Mutations in an antibody Fv against a primase-helicase zinc-binding domain-containing protein

The target was a primase-helicase zinc-binding domain-containing protein from Enterobacteriaceae, or possibly one domain of it.

Target sequence: MANFFTELNNYIKQNPIDYMDDFGIEILENQSQPCPICGGEDRFNWRSTGEHANTGHCRNGDGHDGRNELQPLYIITKKTGLLLKDIGARIGFNKSDKWCNPNHIYMRSTPKKSMKF

Starting Fv, numbered sequentially along each chain: VH: QVQLVQSGAEVKETGESLNISCKVSGNSLTSNWISWVRQMPGNGLEWMGRIFAKFSLINYRPSFQGHVTISADKSTSTAYLQWRSLKASDTAMYYCARFGGYITPDSYKELGFDIWGQGTMVTVSS VL: EIVMTQSPLTLPVTPGAPASISCRSSQSLEFSEDDYDLDWYLQKPGQSPQLLIYLASNRASGVPDRFSGSGSGTDFTLKISRVEAEDVGVYYCMQSDKEYDFGQGTRLEIK

Modelled complex:
């Protein structure tokens, strides 16, 4: 069963650091950092490889609905409060390209390995 | 619980300016889309536009673009609908409404306009 | 703009009887597989609108289970299995994708 959450989350996972940066979420690939959702000093680590690649891990599950493994879309949604359709539209994943001002504010950075804007 | 409380009824003349408000309880303004909906006397509902104050994102229905201004003041947790020059055809009930969402670690559902203000009646005479 | 057409515009109903309201959109409301961007709202006399059904078939919190929504594509239906006096008001469908077009409303009346 493919739903919009799963499809958008998988799209983000193609370039997760760049897409999260588009929403003001800085991910430090090789060091502990504060959790984007619940804070702290060093409870969050990004996983770039392995079985759980392209997810975050926070030691404080109580701060995110009982889950220690954090999908990038969940992080963006919790941090921003935006609707998923609006998140998708801002990063070029838009199954409904119908809003009258789709290009009004550029917040998307160029992916590090991509020439696309 | 999020609540939307609107400013009181207005009686105005054509050509006057007007600014009506929608106060959003708690810290909810900056994490929610707030829309304005018009209901002209004896008529149905008409979406006018929306604002997401945290990122200053504003969308208008094209027929309202340039005729009204939607804005927000984060320090007072208040959204606004403003006219620079009222017309008699602006006589209507105006609602603000929150378009809600529900997120879990594995899913998200859009909940529609699940919270509404009480309405602000605007009467414009010529 | 998506034109939302409701039928009937006025619906007199005997208390306790079922009621059915139709909503047709000028375009498909399928957003993704089996997700339909269609809401139903009730505006009781003198009150603000209230959400009844979201995403075509999901009851909002606190809405009695005598209300149900169904449909797909361009054709949607709101059903009330047993109409009560408190159900009087105007029912609106709305496409919930973008620019949120409402239907013209169906006034439910007790006769």
């Amino acid at each position: 069963m493919a739903n919009f959450f799963t499809e958008l989350n998988n799209y983000i996972k193609q370039n997760p650091i760049d897409y999260m940066d588009d929403f003001g979420i800085e991910i430090l690939e090789n060091q502990s950092q504060p959790c984007p959702i619940c804070g702290g000093e060093d409870r969050f680590n990004w996983r770039s490889t392995g079985e759980h690649a392209n997810t975050g891990h926070c030691r404080n599950g109580d701060g995110h609905d009982g889950r220690n493994e954090l999908q990038p879309l969940y992080i963006i949604t919790k941090k921003t409060g935006l609707l998923l359709k609006d998140i998708g539209a801002r990063i070029g994943f838009n199954k409904s390209d119908k809003w009258c001002n789709p290009n009004h504010i550029y917040m998307r950075s160029t992916p590090k390995k991509s020439m696309k804007f | 619980q999020v609540q939307l409380v609107q400013s009181g009824a207005e009686v105005k003349e054509t050509g006057e300016s007007l600014n009506i408000s929608c106060k959003v309880s708690g810290n909810s303004l900056t994490s929610n889309w707030i829309s304005w909906v018009r209901q002209m006397p004896g008529n149905g509902l008409e979406w006018m536009g929306r604002i997401f104050a945290k990122f200053s994102l504003i969308n208008y229905r094209p027929s309202f673009q340039g005729h009204v201004t939607i804005s927000a003041d984060k320090s007072t947790s208040t959204a606004y609908l403003q006219w620079r020059s009222l017309k008699a055809s602006d006589t209507a009930m105006y609602y603000c409404a929150r378009f809600g969402g529900y997120i879990t670690p594995d899913s998200y559902k859009e909940l529609g306009f699940d919270i509404w203000g009480q309405g602000t009646m605007v009467t414009v005479s010529s | 703009e998506i034109v939302m057409t409701q039928s009937p515009l006025t619906l007199p109903v005997t208390p306790g009887a079922p009621a059915s309201i139709s909503c047709r959109s000028s375009q498909s409301l399928e957003f993704s597989e089996d997700d339909y961007d269609l809401d139903w709202y009730l505006q009781k006399p003198g009150q603000s609108p209230q959400l009844l059904i979201y995403l075509a078939s999901n009851r909002a919190s606190g809405v009695p289970d005598r209300f149900s929504g169904s449909g797909s594509g361009t054709d949607f239906t709101l059903k009330i299995s047993r109409v009560e006096a408190e159900d009087v008001g105007v029912y609106y469908c709305m496409q919930s994708d973008k620019e949120y077009d409402f239907g013209q409303g169906t006034r439910l009346e007790i006769k």

All structures and binding effects here were computed, and would need confirming by experiment.

1. The first mutant had glycine in place of heavy Arg50 and isoleucine in place of light Asp35, and it scored far below the starting design. Heavy Arg50 had formed a salt bridge with target Asp86 and lain against target Trp99, whereas light Asp35 had no steady partner. The mutant could not be placed reliably on the target. Losing the arginine was the likelier cause, although the mutations were not separated.

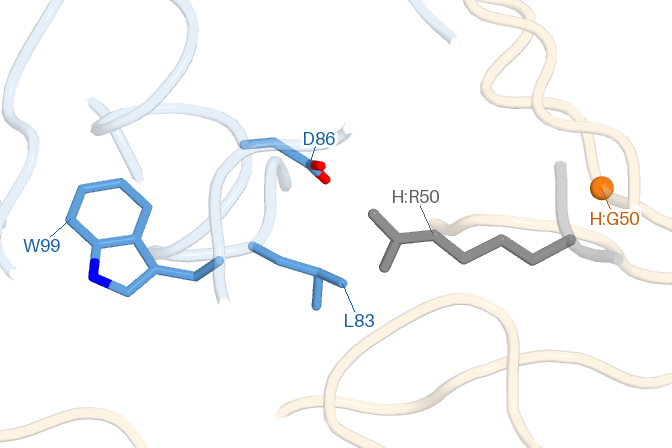
Glycine in place of heavy Arg50 near target Leu83, Asp86 and Trp99, with the old side chain gray, the new residue orange and the target blue. Throughout, dashed lines are the polar contacts of just the one model drawn; the discussion ignores those that don't recur across predictions.

2. With leucine in place of heavy Phe52 and tyrosine in place of light Phe31, predicted affinity decreased sharply. The heavy-chain ring had covered target Gly81 and Leu82, and the light-chain ring had met target Phe4 and Lys85. No dependable complex emerged to show which change mattered more.

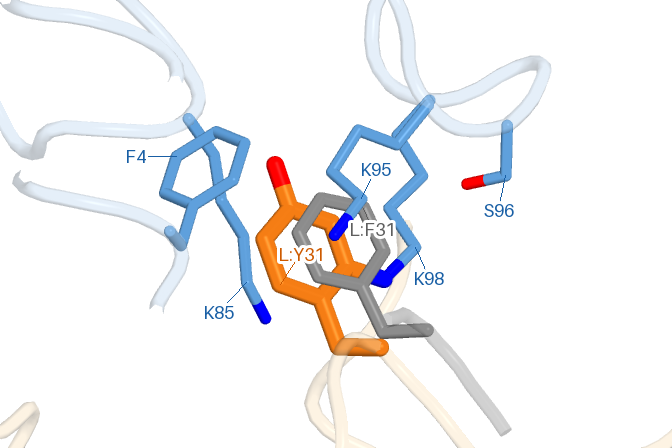
Tyrosine in place of light Phe31, with target Phe4, Lys85 and Lys95.

3. Lysine in place of light Asp37 made the Fv much less likely to bind, by the model. The aspartate had paired with target Lys85. The new binding geometry was uncertain, but reversing the charge presumably turned a salt bridge into repulsion between two lysines.

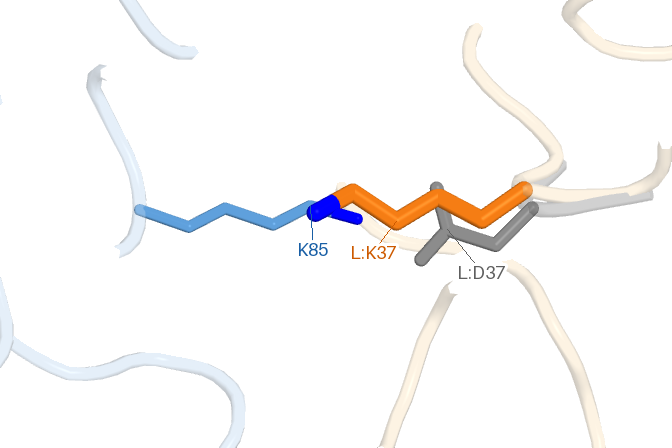
Lysine in place of light Asp37 beside target Lys85, with the mutant laid onto the earlier design's pose.

4. Tyrosine in place of heavy Ser107 scored about level with the starting design and was not kept. The serine had only grazed target Phe5, and the tyrosine found no lasting contact, so the larger side chain apparently added no useful packing.

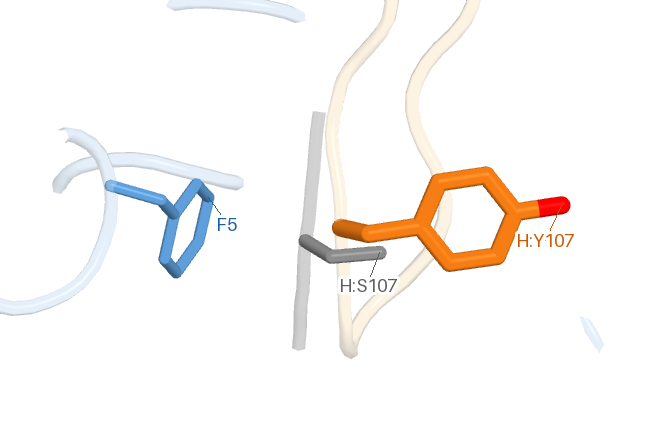
Tyrosine in place of heavy Ser107, with target Phe5.

5. A mutant with arginine in place of heavy Lys54 and valine in place of heavy Ile103 was inferior by the score. Arginine preserved the hydrogen bond to the backbone of target Lys79. The shorter valine still reached target Tyr74 and Lys78 but lost Phe5 and Thr77, while the backbone of light Ser96 gained a hydrogen bond to target Lys85. Either the thinner packing or the bulkier arginine could have been responsible.

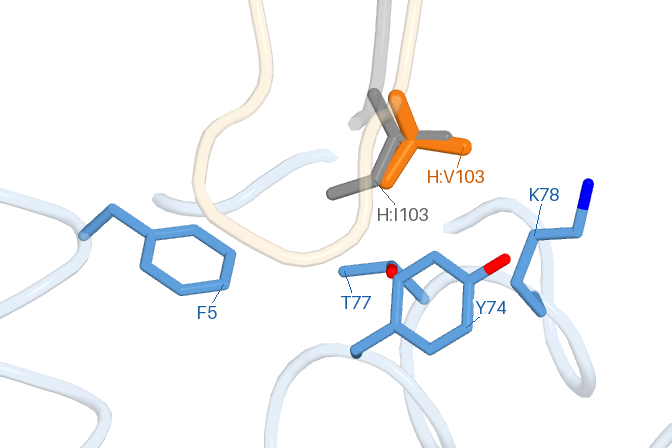
Valine in place of heavy Ile103, among target Phe5, Tyr74, Thr77 and Lys78.

6. Valine in place of heavy Asn59, together with glutamine in place of heavy Phe99, was predicted to destabilize the complex severely. The asparagine had rested on target Trp99 and the phenylalanine on target Leu83. A polar amide may have been a poor partner for that leucine, but the mutant had no trustworthy pose in which to check this.

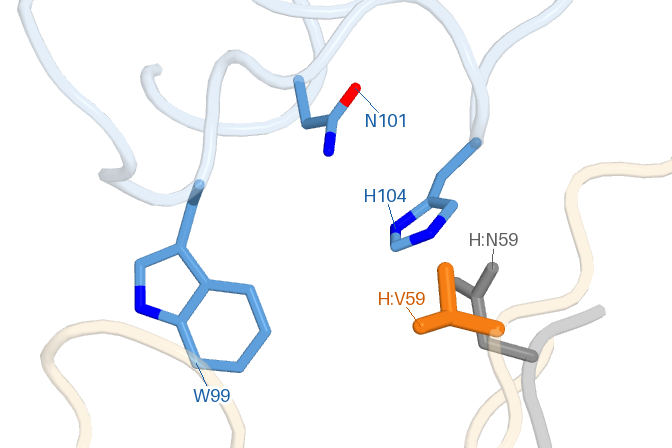
Valine in place of heavy Asn59, with target Trp99, Asn101 and His104.

7. With tyrosine in place of heavy Trp33, predicted affinity increased, and this became the working design. The tryptophan, in CDR-H1, had contacted target Leu83 and Asp86 and hydrogen-bonded to the latter. Tyrosine retained all of that, reached target Leu82 as well, and added a hydrogen bond to the backbone of target Leu83. The smaller ring with its hydroxyl seemed to suit a spot where leucines lay next to accessible polar groups.

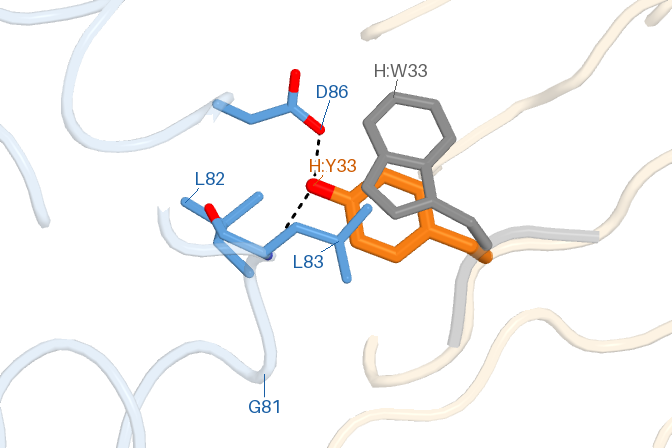
Tyrosine in place of heavy Trp33, with target Gly81, Leu82, Leu83 and Asp86.

8. Tyrosine in place of heavy Phe99 left predicted affinity essentially unchanged, and the working design stood. Both rings lay against target Leu83, and the added hydroxyl made no hydrogen bond to the target.

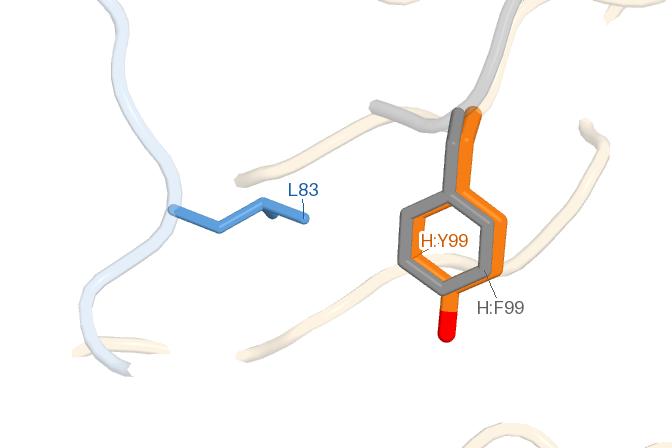
Tyrosine in place of heavy Phe99, beside target Leu83.

9. Glutamine in place of heavy Tyr33 and serine in place of heavy Leu57 together scored far below the working design. The leucine had only brushed target Asp86 and His104, whereas the tyrosine had supplied packing and hydrogen bonds around target Leu83 and Asp86. No reliable pose was found. The likelier fault lay with glutamine, which can hydrogen-bond but lacks a rigid aromatic face.

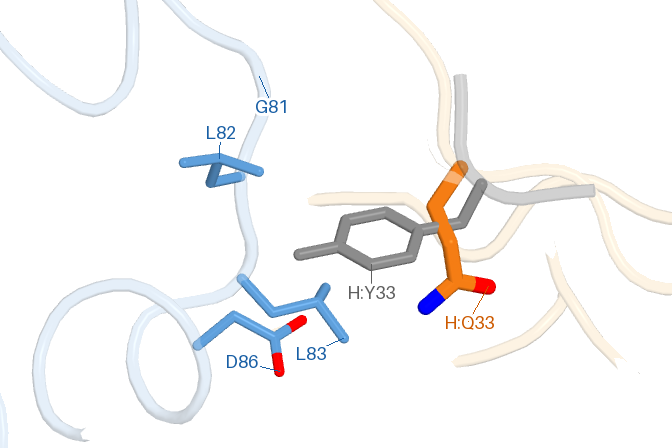
Glutamine in place of heavy Tyr33, with target Gly81, Leu82, Leu83 and Asp86.

10. Tyrosine in place of heavy Phe99, now with aspartate in place of light Ser32, was neither superior nor inferior by the score, and the pair was set aside. The tyrosine again sat on target Leu83. Where the serine had scarcely reached target Phe4, aspartate contacted target Asn3 and Phe4 and hydrogen-bonded to the latter's backbone. Target Trp99 exchanged heavy Arg50 and Asn59 for light Phe31, and heavy Glu110 lost its packing against target Lys85, so gains and losses may have cancelled.

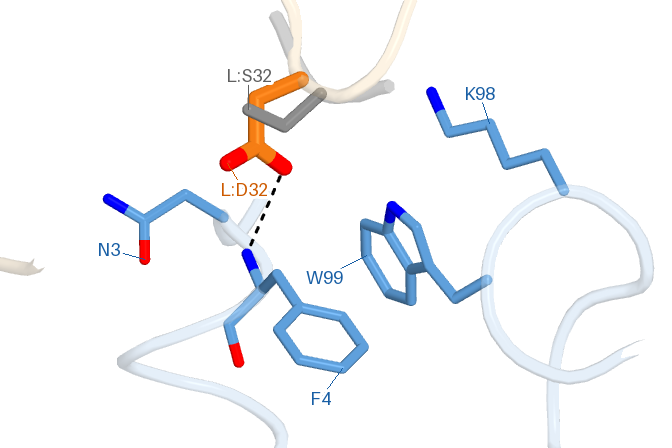
Aspartate in place of light Ser32 near target Asn3, Phe4 and Trp99, with the old binder laid onto the new pose.

11. Leucine in place of heavy Phe52, with threonine in place of light Ser32, made binding far less likely by the model. Leucine held target Leu82 but lost Gly81, and threonine settled against target Phe4. The Fv shifted, heavy Tyr33 lost its packing against target Asp86, and target Trp99 again changed partners. Both mutants carrying this leucine had fared badly, suggesting that a flat ring suited the exposed backbone at the glycine, though the leucine was never tested alone.

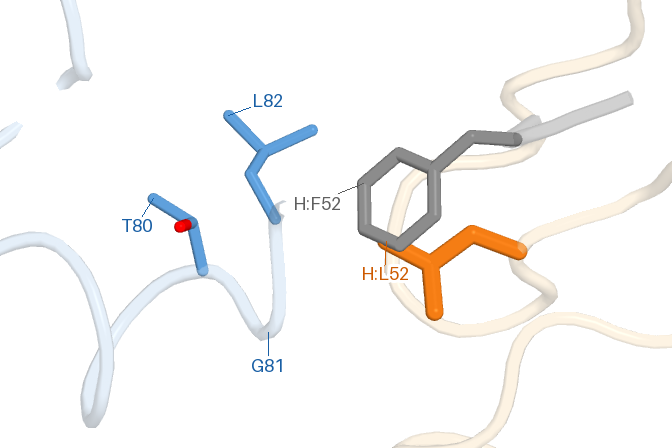
Leucine in place of heavy Phe52, with target Thr80, Gly81 and Leu82.

12. Predicted affinity decreased steeply with glutamate in place of heavy Asn59 and threonine in place of heavy Phe99. Glutamate gave up the contact with target Trp99, as did heavy Arg50 and light Lys98, and heavy Glu110 no longer packed against target Lys85. Light Ser32 picked up target Asn3 and Phe4. Threonine still touched target Leu83, but perhaps covered it less well than a ring. As in mutant 6, the two positions could not be judged separately.

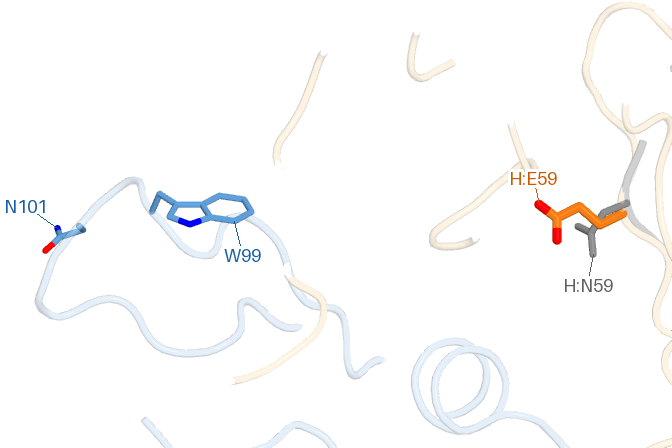
Glutamate in place of heavy Asn59, with target Trp99 and Asn101.

13. Phenylalanine in place of heavy Tyr33 was far inferior by the score. The ring still met target Leu83 and Asp86, but the hydrogen bonds to both were gone, along with the contact to target Leu82. Since only the hydroxyl had been removed, this was the cleanest evidence that the position depended on polar bonding as well as packing.

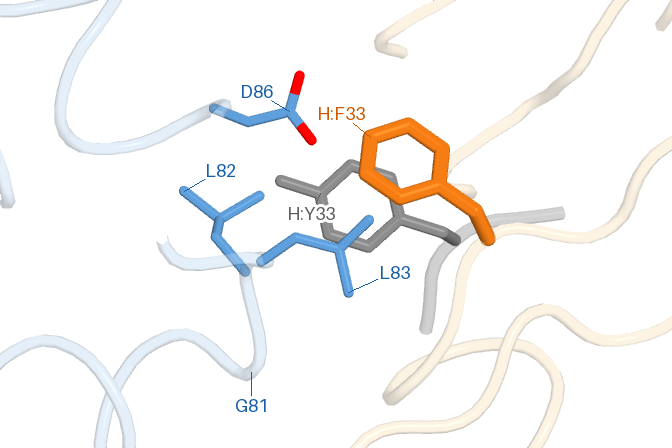
Phenylalanine in place of heavy Tyr33, with target Gly81, Leu82, Leu83 and Asp86.

14. Phenylalanine in place of light Glu30 and leucine in place of light Phe31 were together predicted to stabilize the complex, and both entered the working design. The glutamate had lacked a steady partner, and its replacement only skimmed target Lys95. Leucine kept target Phe4 but released Lys85. The Fv also moved: light Asp37 and Asp97 formed salt bridges with target Lys95, light Asp97 left target Lys85, and light Ser32 reached target Asn3, while heavy Arg50 and Asn59 came off target Trp99. The benefit may have come from this rearrangement, since the mutated side chains' own contacts explained little.

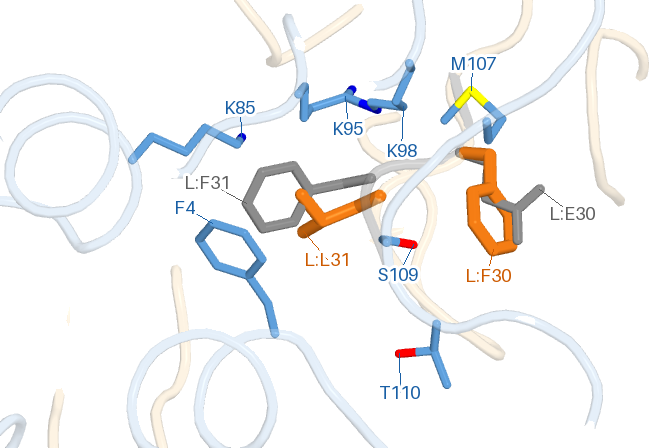
Phenylalanine in place of light Glu30 and leucine in place of light Phe31 near target Phe4, Lys85 and Lys95, with the old binder laid onto the new pose.

15. A mutant with phenylalanine in place of heavy Tyr33 and valine in place of heavy Leu57 scored far below the working design. Its position on the target was unresolved. The leucine had made only glancing contact with target Leu82, and mutant 13 suggested that losing the tyrosine's hydrogen bonds to target Leu83 and Asp86 was explanation enough.

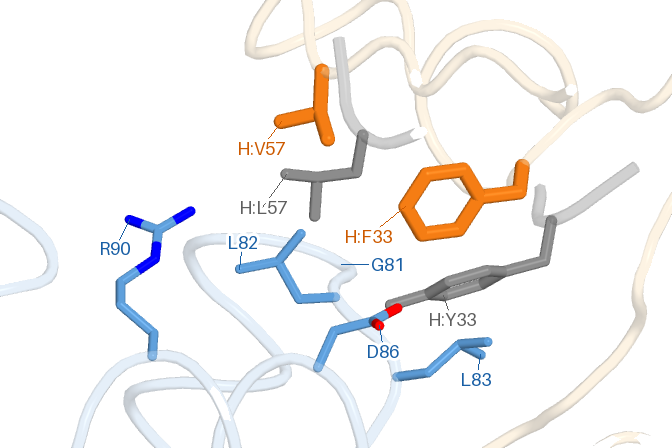
Phenylalanine in place of heavy Tyr33 and valine in place of heavy Leu57, with target Leu82, Leu83, Asp86 and Arg90.

16. Valine in place of heavy Ile103, this time alone, made no appreciable difference to predicted affinity, and isoleucine stayed. It had touched target Phe5, Tyr74 and Thr77, of which valine kept only Tyr74. The extra packing evidently counted for little here. That cast suspicion on the arginine in mutant 5, although the working design had changed in between.

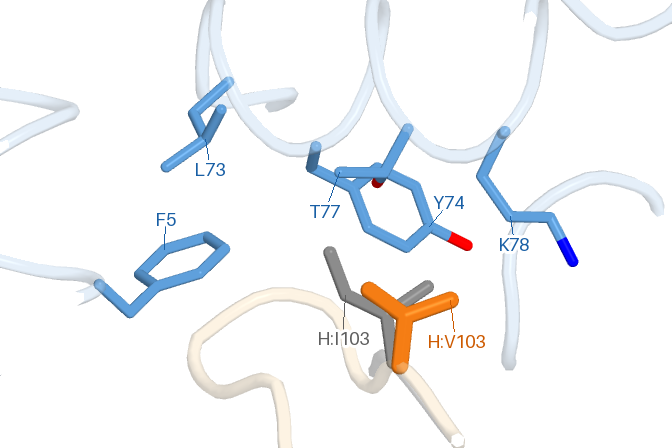
Valine in place of heavy Ile103, with target Phe5, Tyr74, Thr77 and Lys78.

17. The mutant with phenylalanine in place of heavy Gly101 and aspartate in place of light Ser32 was superior by the score, and both mutations were kept. Glycine had made no steady contact, whereas the new CDR-H3 ring spread over target Gly81, Leu82 and Leu83. Aspartate retained the serine's contacts with target Asn3 and Phe4 and added a hydrogen bond to the latter's backbone. Heavy Tyr108 gained a hydrogen bond to the backbone of target Leu84, and light Glu33 lost target Met1. The aspartate had been part of a neutral pair in mutant 10, so burial of the leucines was the more plausible source of the gain, but neither mutation was isolated.

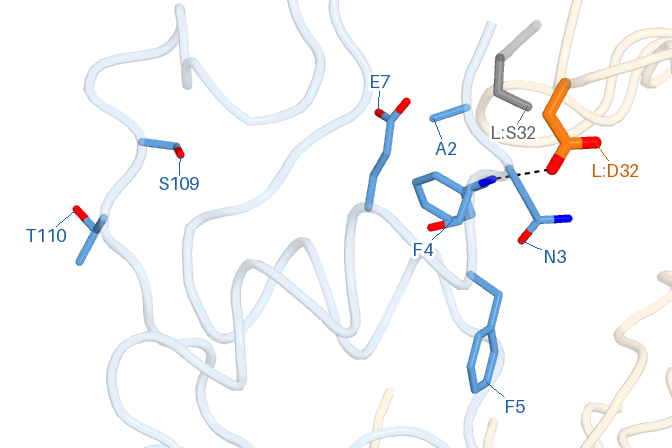
Aspartate in place of light Ser32, with target Ala2, Asn3, Phe4 and Phe5.

Mutant 17 was the best design overall and scored far above the start. It carried heavy Tyr33 and Phe101 and light Phe30, Leu31 and Asp32, and its interface was modelled with confidence.

Final Fv: VH: QVQLVQSGAEVKETGESLNISCKVSGNSLTSNYISWVRQMPGNGLEWMGRIFAKFSLINYRPSFQGHVTISADKSTSTAYLQWRSLKASDTAMYYCARFGFYITPDSYKELGFDIWGQGTMVTVSS VL: EIVMTQSPLTLPVTPGAPASISCRSSQSLFLDEDDYDLDWYLQKPGQSPQLLIYLASNRASGVPDRFSGSGSGTDFTLKISRVEAEDVGVYYCMQSDKEYDFGQGTRLEIK

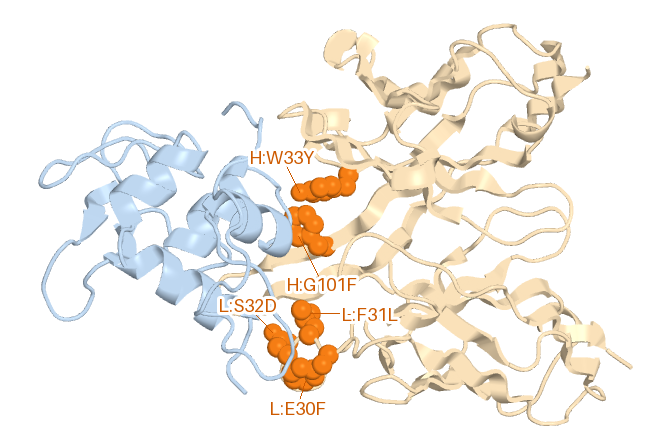
The whole final complex, with the target pale blue, the binder pale orange and the side chains that differ from the start as orange spheres.

The predictions favored a binder that surrounded the target's Gly81 to Leu83 loop with aromatic rings, at heavy positions 33, 52, 99 and 101. The firmest preference was for tyrosine at heavy 33, hydrogen-bonding to target Asp86 and the Leu83 backbone, while heavy 99 accepted phenylalanine or tyrosine. Around this core they favored complementary charges: heavy Arg50 facing target Asp86, light Asp37 and heavy Glu110 facing target Lys85, light Asp97 facing target Lys95, and heavy Asp106 facing target Arg67. Of these, only light Asp37 was tested alone. Near the target's N-terminus, light Phe30, Leu31 and Asp32 were favored in combination, and heavy 103 tolerated isoleucine or valine against target Tyr74.

The clearest things to avoid, by these predictions, were removing the hydroxyl of heavy Tyr33 and putting a positive charge at light 37. Paired mutations also argued, less directly, against losing heavy Arg50 or the rings at heavy 52 and 99.